The starting design is a 68-residue minibinder that rests two helices against a bacterial pyridoxamine 5'-phosphate oxidase N-terminal domain-containing protein.

Target sequence: MTSEIEENGPLNPEEVATRAVDLIDNQNTMTLATSDGQSAWAAPVYYVYVRAAFYFFSDPGSRHIQEGLTTGRSSAAIHAPSIEWRDICGVQMSGKIERIPLGREAASAFSAYLKKYPFCKDFFSPGSVLNLETFSGQFKAKLYKFIPERVLYQDNRIKFGHRELVDLSAG

Starting binder sequence: MSPEKQIHAKYLYFFLVAEALDEGYKPSPKKLKAIYNAVVDAVDNHDEDDDDDDDIDELMDIVEDILQ

Co-folded model of the target and the binder:
Amino acid sequence: MTSEIEENGPLNPEEVATRAVDLIDNQNTMTLATSDGQSAWAAPVYYVYVRAAFYFFSDPGSRHIQEGLTTGRSSAAIHAPSIEWRDICGVQMSGKIERIPLGREAASAFSAYLKKYPFCKDFFSPGSVLNLETFSGQFKAKLYKFIPERVLYQDNRIKFGHRELVDLSAG
Amino acid sequence: MSPEKQIHAKYLYFFLVAEALDEGYKPSPKKLKAIYNAVVDAVDNHDEDDDDDDDIDELMDIVEDILQ
């Protein structure tokens, strides 16, 4: 029995979006799924969720980036860990991966990422900021976002097999 | 400013310069120092509980002007 449910049964779209966003905010990794047309690939990334988009760093040469950008398609999944199947909840998504160039969006996403993952400093080498030659090549990973176009929220706590389309921007 | 803000400013500065270099900018040492000072000012003045990105927007306006 849970005290979180204030109404009987399933919720209006904003309440469902709030539950999906709560799940997303409490997780750290998502699995990206891509394909080259012949085989599928899956790669986990650390993300930060900001304003209905998932920001993450990856090597531009990685398979999930190359396939995501080349095909213009990607899928993603996030779920909370559980050893009890009646508590399974997660999101499955389809959408696109985009490179984030220098600008307001990149600066904001990087700041949020630093706050969520203080350990990410180990992946960025500090160097002399006054000498461009020694500075070159210090950030190999680049910033991308996954933009969901279709989001399916699953929550067995509502009822077994409960799945519902969600507009994350409503939450 | 706090040690946490100093670290945040340092890594934000490194990130912004790295992205500028990737886009083909070649800022002079004077421009690099100006960008560093702008980042430090923005981070030092930022309210940590402010979800509004006004400070970041203002910083990026300054950085874009410096890079031109």

On the binder's first helix, Tyr11, Phe14 and Phe15 meet a hydrophobic patch that includes target Phe110, Phe124 and Phe135, while binder Glu19 and Asp22 form salt bridges with target Arg99. On the third helix, binder Ile56 and Met60 lie against target Ala107, and binder Asp53 and Asp61 pair with target Arg51 and Arg104, respectively. All structures and binding effects here are computed, with no binder made or tested.

Should the variant with the binder swaps E23R and I56V be considered a downgrade from the starting design?

Result: Yes, a large predicted downgrade. Binder Glu23 originally hydrogen-bonds to the backbone of target Leu102, and binder Ile56 sits against target Ala107 and Ser108. The variant cannot be placed reliably. Reversing a charge near a basic surface or shortening a packed side chain could each be responsible.

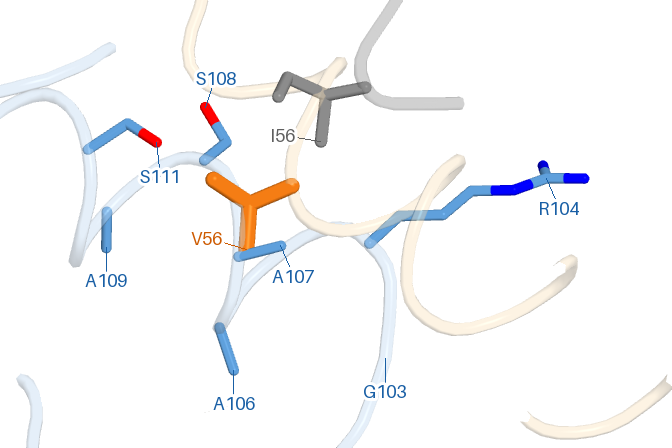
I56V overlaid on the earlier pose near target Ala107 and Ser108, with the old side chain gray, the new one orange and target residues blue. These views use one predicted model apiece and draw its polar contacts as dashes; the text counts only contacts that most of the models share.

Would L21Q with E23Q be a step backward for this binder?

Result: No, the prediction is more like standing still, and the starting design remains the current lead. Binder Gln21 only grazes target Leu132, where leucine packed. Binder Gln23 stays against target Leu102 without the backbone hydrogen bond. That bond may be dispensable, although new contacts with target Leu130 and Phe135 could mask a cost.

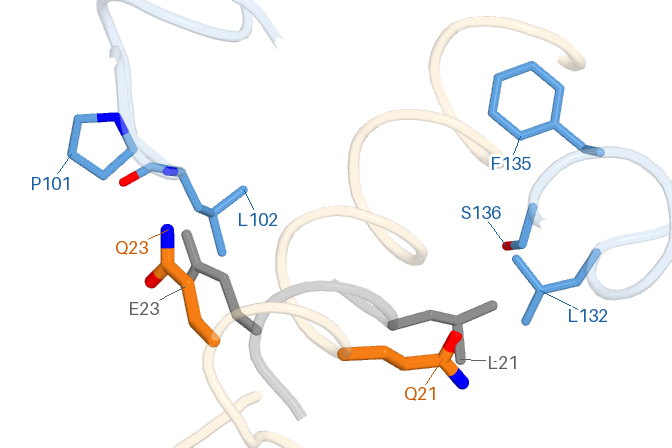
L21Q and E23Q with target Leu102, Leu132 and Phe135.

If we introduce H8L and M60F, should we expect the binder to improve?

Result: No, expect a steep decline. In the current lead, His8 hydrogen-bonds to target Ser111, and binder Met60 lies along target Leu102, Gly103, Arg104 and Ala107. No dependable pose emerges for the variant. A rigid ring may fit poorly where flexible methionine follows the surface.

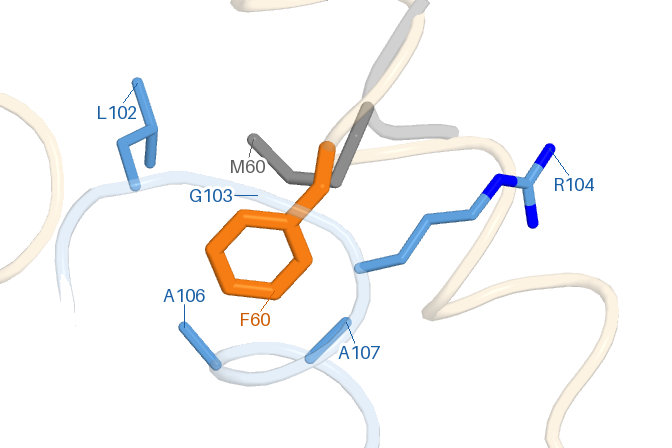
M60F with target Leu102, Gly103, Arg104 and Ala107.

Is the variant carrying Y13R and E23L a downgrade from the current lead?

Result: Yes, a severe downgrade is predicted. Binder position 13 has no lasting target contact before or after. Binder Leu23 still touches target Leu102 without the hydrogen bond, much as glutamine does in a variant that holds level. The contacts do not explain so large a drop.

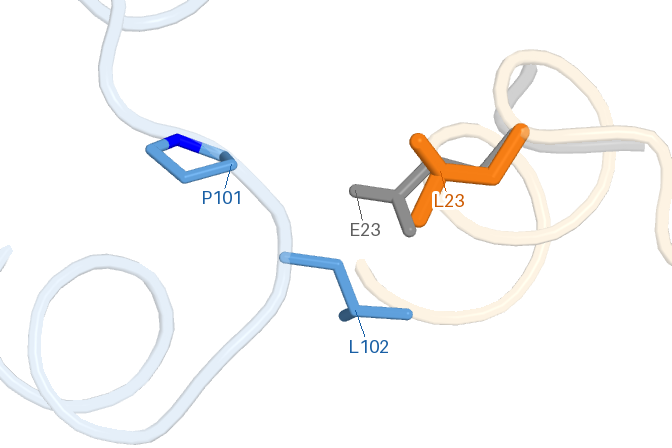
E23L beside target Pro101 and Leu102.

Would F14M and F15M set this binder back?

Result: Yes, predicted binding worsens. Binder position 14 trades target Val129 and Phe135 for Phe124. Binder position 15 keeps target Phe110 but exchanges Phe57 and Ala106 for Leu114 and Phe124. Methionine is still hydrophobic, so this aromatic patch probably prefers the broad face of a ring at one or both positions.

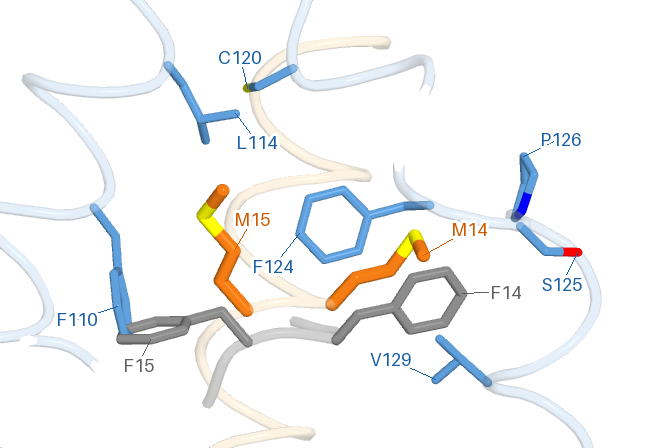
F14M and F15M among target Phe110, Leu114, Phe124 and Val129.

With E19S and E23M in place, should we expect an improvement?

Result: No, expect a decline. Both new side chains still touch target Leu102, but the hydrogen bond to its backbone disappears, as does the salt bridge from binder Glu19 to target Arg99. Small serine plausibly offers too little packing in return.

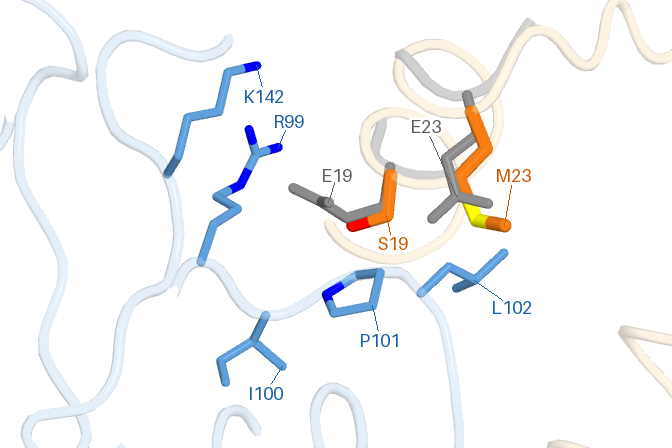
E19S and E23M near target Arg99, Leu102 and Lys142.

Should we count H8L with E19L as a downgrade?

Result: No, it is essentially a lateral move in the prediction, and it is not kept. Binder Leu8 loses the hydrogen bond to target Ser111 and only brushes the surface. Binder Leu19 gives up the salt bridge but nestles against target Pro101 and Leu102, suggesting that packing can substitute. The tolerance of H8L here also points to M60F as the likelier problem earlier.

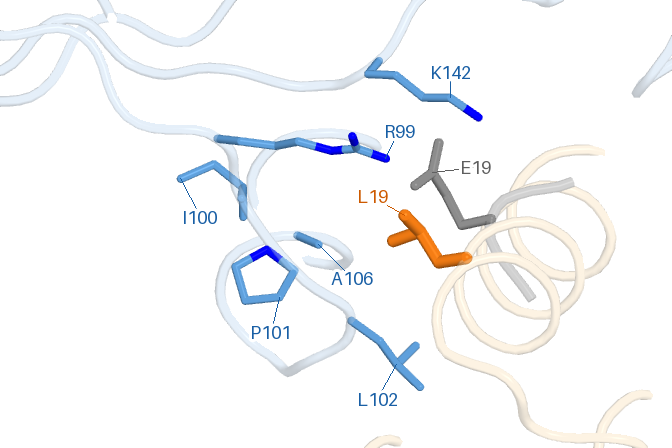
E19L with target Arg99, Pro101 and Leu102.

Would Y11S together with D57N be a step backward?

Result: No, a predicted step forward, and this variant becomes the current lead. Binder Ser11 loses tyrosine's contact with target Lys121, keeps Phe110, Leu114 and Phe124, and hydrogen-bonds to the Phe124 backbone. Binder Asn57 rests on target Arg104, as aspartate did. A smaller residue 11 may let the helix settle better, though neither swap is tried alone.

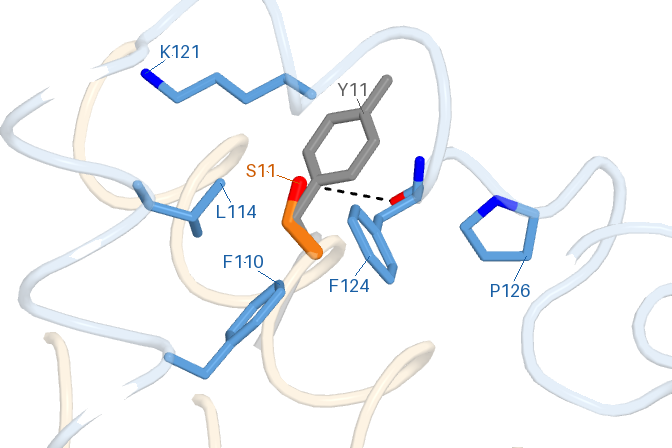
Y11S among target Phe110, Leu114, Lys121 and Phe124.

If we make F15N and D61A, should the binder improve?

Result: No, expect a sharp decline. In the current lead, Phe15 nests among target Phe57, Ala106, Phe110 and Leu143, and binder Asp61 pairs with target Arg104. The variant has no trustworthy placement, perhaps because it puts a polar amide in an oily pocket while also removing a salt bridge.

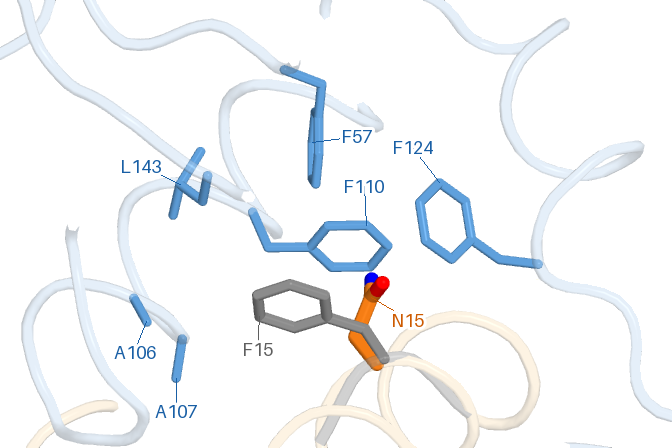
F15N overlaid on the earlier pose, with target Phe57, Ala106, Phe110 and Leu143.

Does the variant with E19D and N57Q amount to a downgrade?

Result: Yes, a major predicted downgrade. Beforehand, binder Glu19 bridges to target Arg99 and Lys142 and touches Leu102, while binder Asn57 meets target Arg104. Afterward, the pose is uncertain. Each swap alters length by just one carbon, so reach may matter. A lost salt bridge seems insufficient as an explanation, given the tolerated E19L.

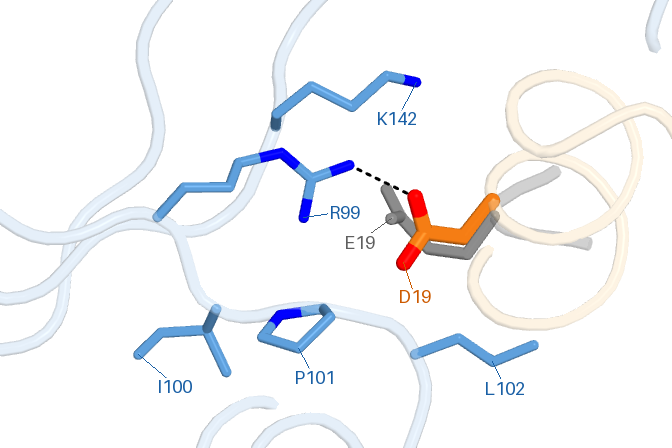
E19D near target Arg99, Leu102 and Lys142.

Would H8F and E64F move this binder backward?

Result: No, they move it forward in the prediction, and both join the current lead. Binder Phe8 gives up histidine's hydrogen bond but lies against target Ser111, Leu114 and Lys121. Binder Phe64 covers target Leu102 and Gly103, where glutamate hardly reached Gly103. Either ring, or both, may help by burying more surface.

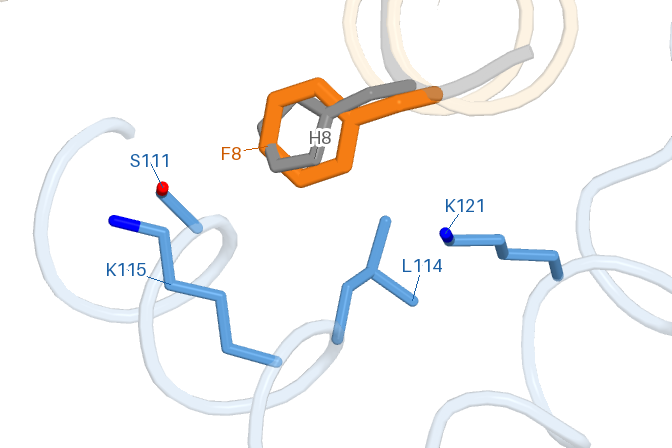
H8F with target Ser111, Leu114, Lys115 and Lys121.

If we introduce A18I and D52F, should we expect a better binder?

Result: Yes, improvement is expected, and both swaps carry forward. Binder Ile18 meets target Phe135 and Ser136, whereas alanine touched target Phe139. Binder Phe52 reaches target Ser111 from a position that had no stable contact. Larger nonpolar side chains appear to extend the packing, though their shares cannot be separated.

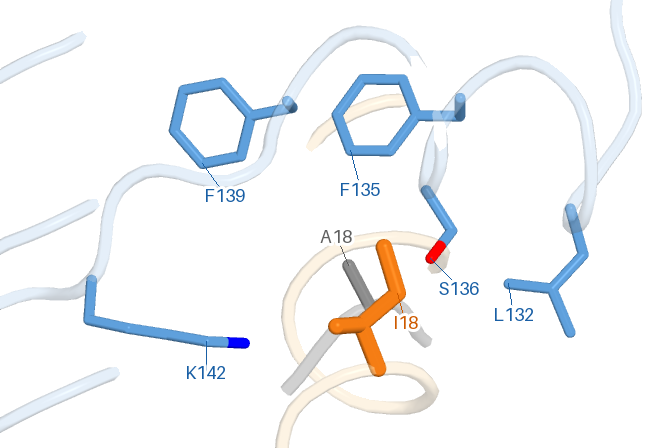
A18I beside target Phe135, Ser136 and Phe139.

Should L16W with Y25W be considered a downgrade from the current lead?

Result: Yes, a large one, as modelled. Binder Leu16 and Tyr25 only skim target Leu102, the former also brushing target Ala107. The variant yields no convincing pose. Light contact need not mean spare room, and tryptophan may be too bulky at either site.

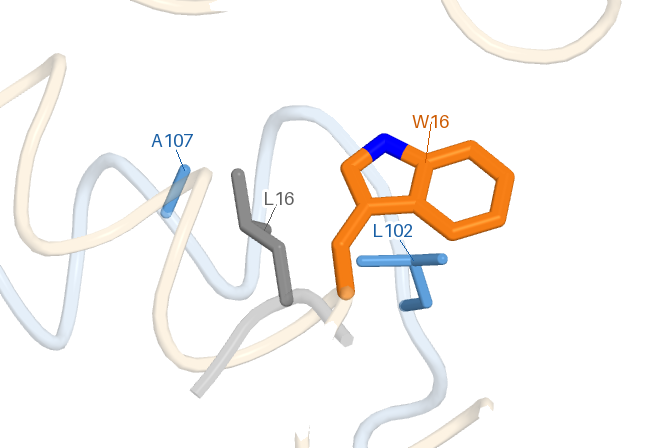
L16W near target Leu102 and Ala107.

Would K10L plus D22S be a step backward?

Result: Yes, predicted binding worsens greatly. Binder Leu10 gains contact with target Pro126, whereas lysine only grazed target Phe124. However, binder Ser22 cannot keep aspartate's salt bridge to target Lys142, and binder Phe14 loses target Phe135. The missing charge pair is a plausible cause, though it is not isolated.

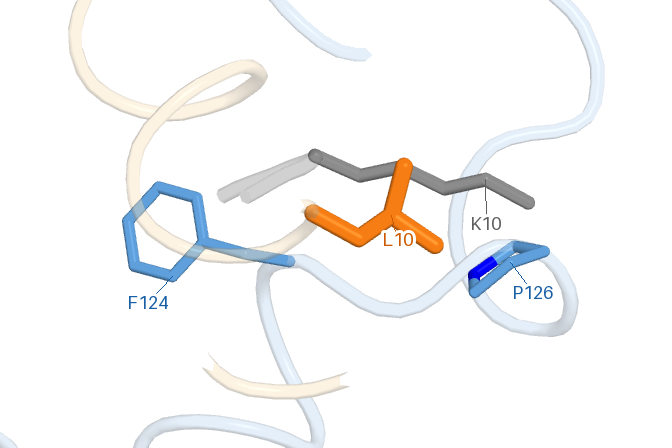
K10L beside target Phe124 and Pro126.

If we swap in E19R and L67A, should we expect improvement?

Result: No, expect a heavy decline. In the current lead, Glu19 pairs with target Arg99, while binder Leu67 scarcely reaches target Leu102. The variant's contacts cannot be assigned with confidence. Repulsion between the new arginine and target Arg99 is a reasonable guess, although losing leucine might also unsettle the binder's fold.

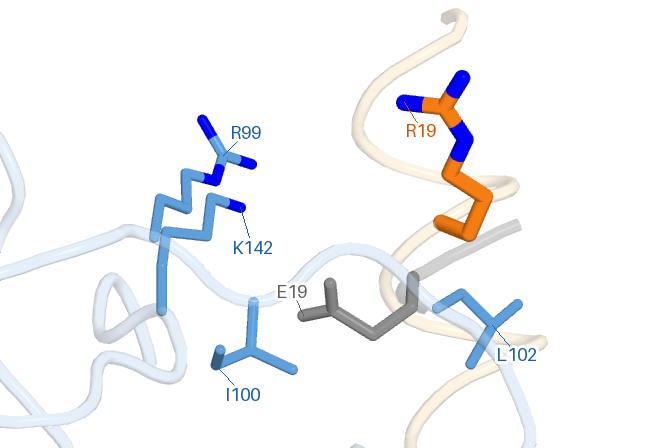
E19R with target Arg99, Leu102 and Lys142.

Is the variant with F14Y and N57D a downgrade?

Result: No, essentially a lateral move is predicted, and the current lead stays. Binder Tyr14 lacks phenylalanine's steady contacts with target Phe124, Asn131, Leu132 and Phe135, while binder Asp57 gains a salt bridge to target Arg104. The loss and the gain may cancel.

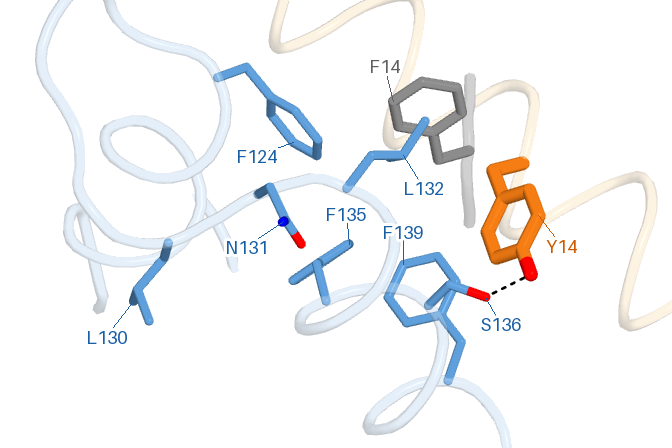
F14Y with target Phe124, Asn131, Leu132 and Phe135.

Would I7F and M60S be a step backward for this binder?

Result: Yes, modelled binding worsens substantially. Binder Phe7 touches target Lys121 just as isoleucine did. Binder Ser60 hydrogen-bonds to the backbone of target Arg104 but abandons methionine's contacts with target Leu102, Gly103 and Ala107. The new bond probably cannot repay that lost packing.

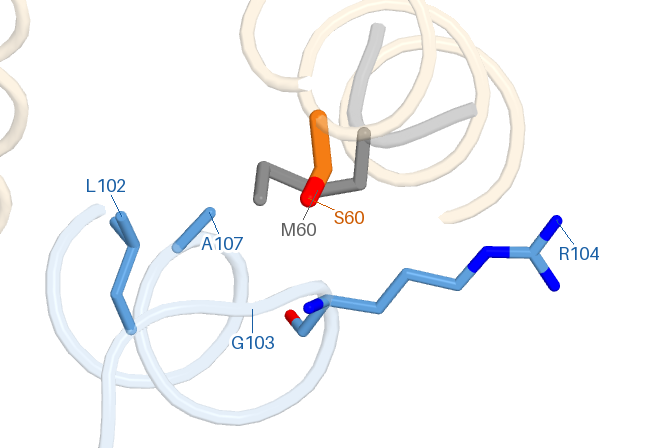
M60S with target Leu102, Gly103, Arg104 and Ala107.

The best design overall carries H8F, Y11S, A18I, D52F, D57N and E64F. It is predicted to bind far better than the starting design, and its interface is modelled with confidence.

Final binder sequence: MSPEKQIFAKSLYFFLVIEALDEGYKPSPKKLKAIYNAVVDAVDNHDEDDDFDDDINELMDIVFDILQ

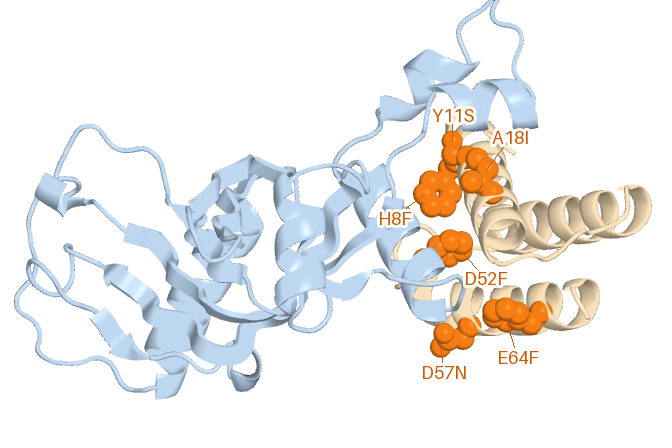
The whole final complex, with the target pale blue, the binder pale orange and side chains that differ from the start as orange spheres.

The predictions favor a binder with closely fitted hydrophobic side chains: Phe15 in the pocket formed by target Phe57, Ala106 and Phe110, and a flexible Met60 along target Leu102 to Ala107. They also favor phenylalanine at binder positions 8, 52 and 64, isoleucine at 18 and a small serine at 11, although each of these arrives with a second swap.

Around that packing, the favored design keeps acidic residues opposite the target's basic ones, with binder Glu19, Asp22, Asp53 and Asp61 meeting target Arg99, Lys142, Arg51 and Arg104, respectively. Leucine also appears acceptable at binder position 19. With the same caution about paired swaps, the predictions argue against positive charge at binder positions 19 and 23, short polar side chains at 15, 19 and 60, removal of the acid at 22, and bulkier rings at 16, 25 and 60.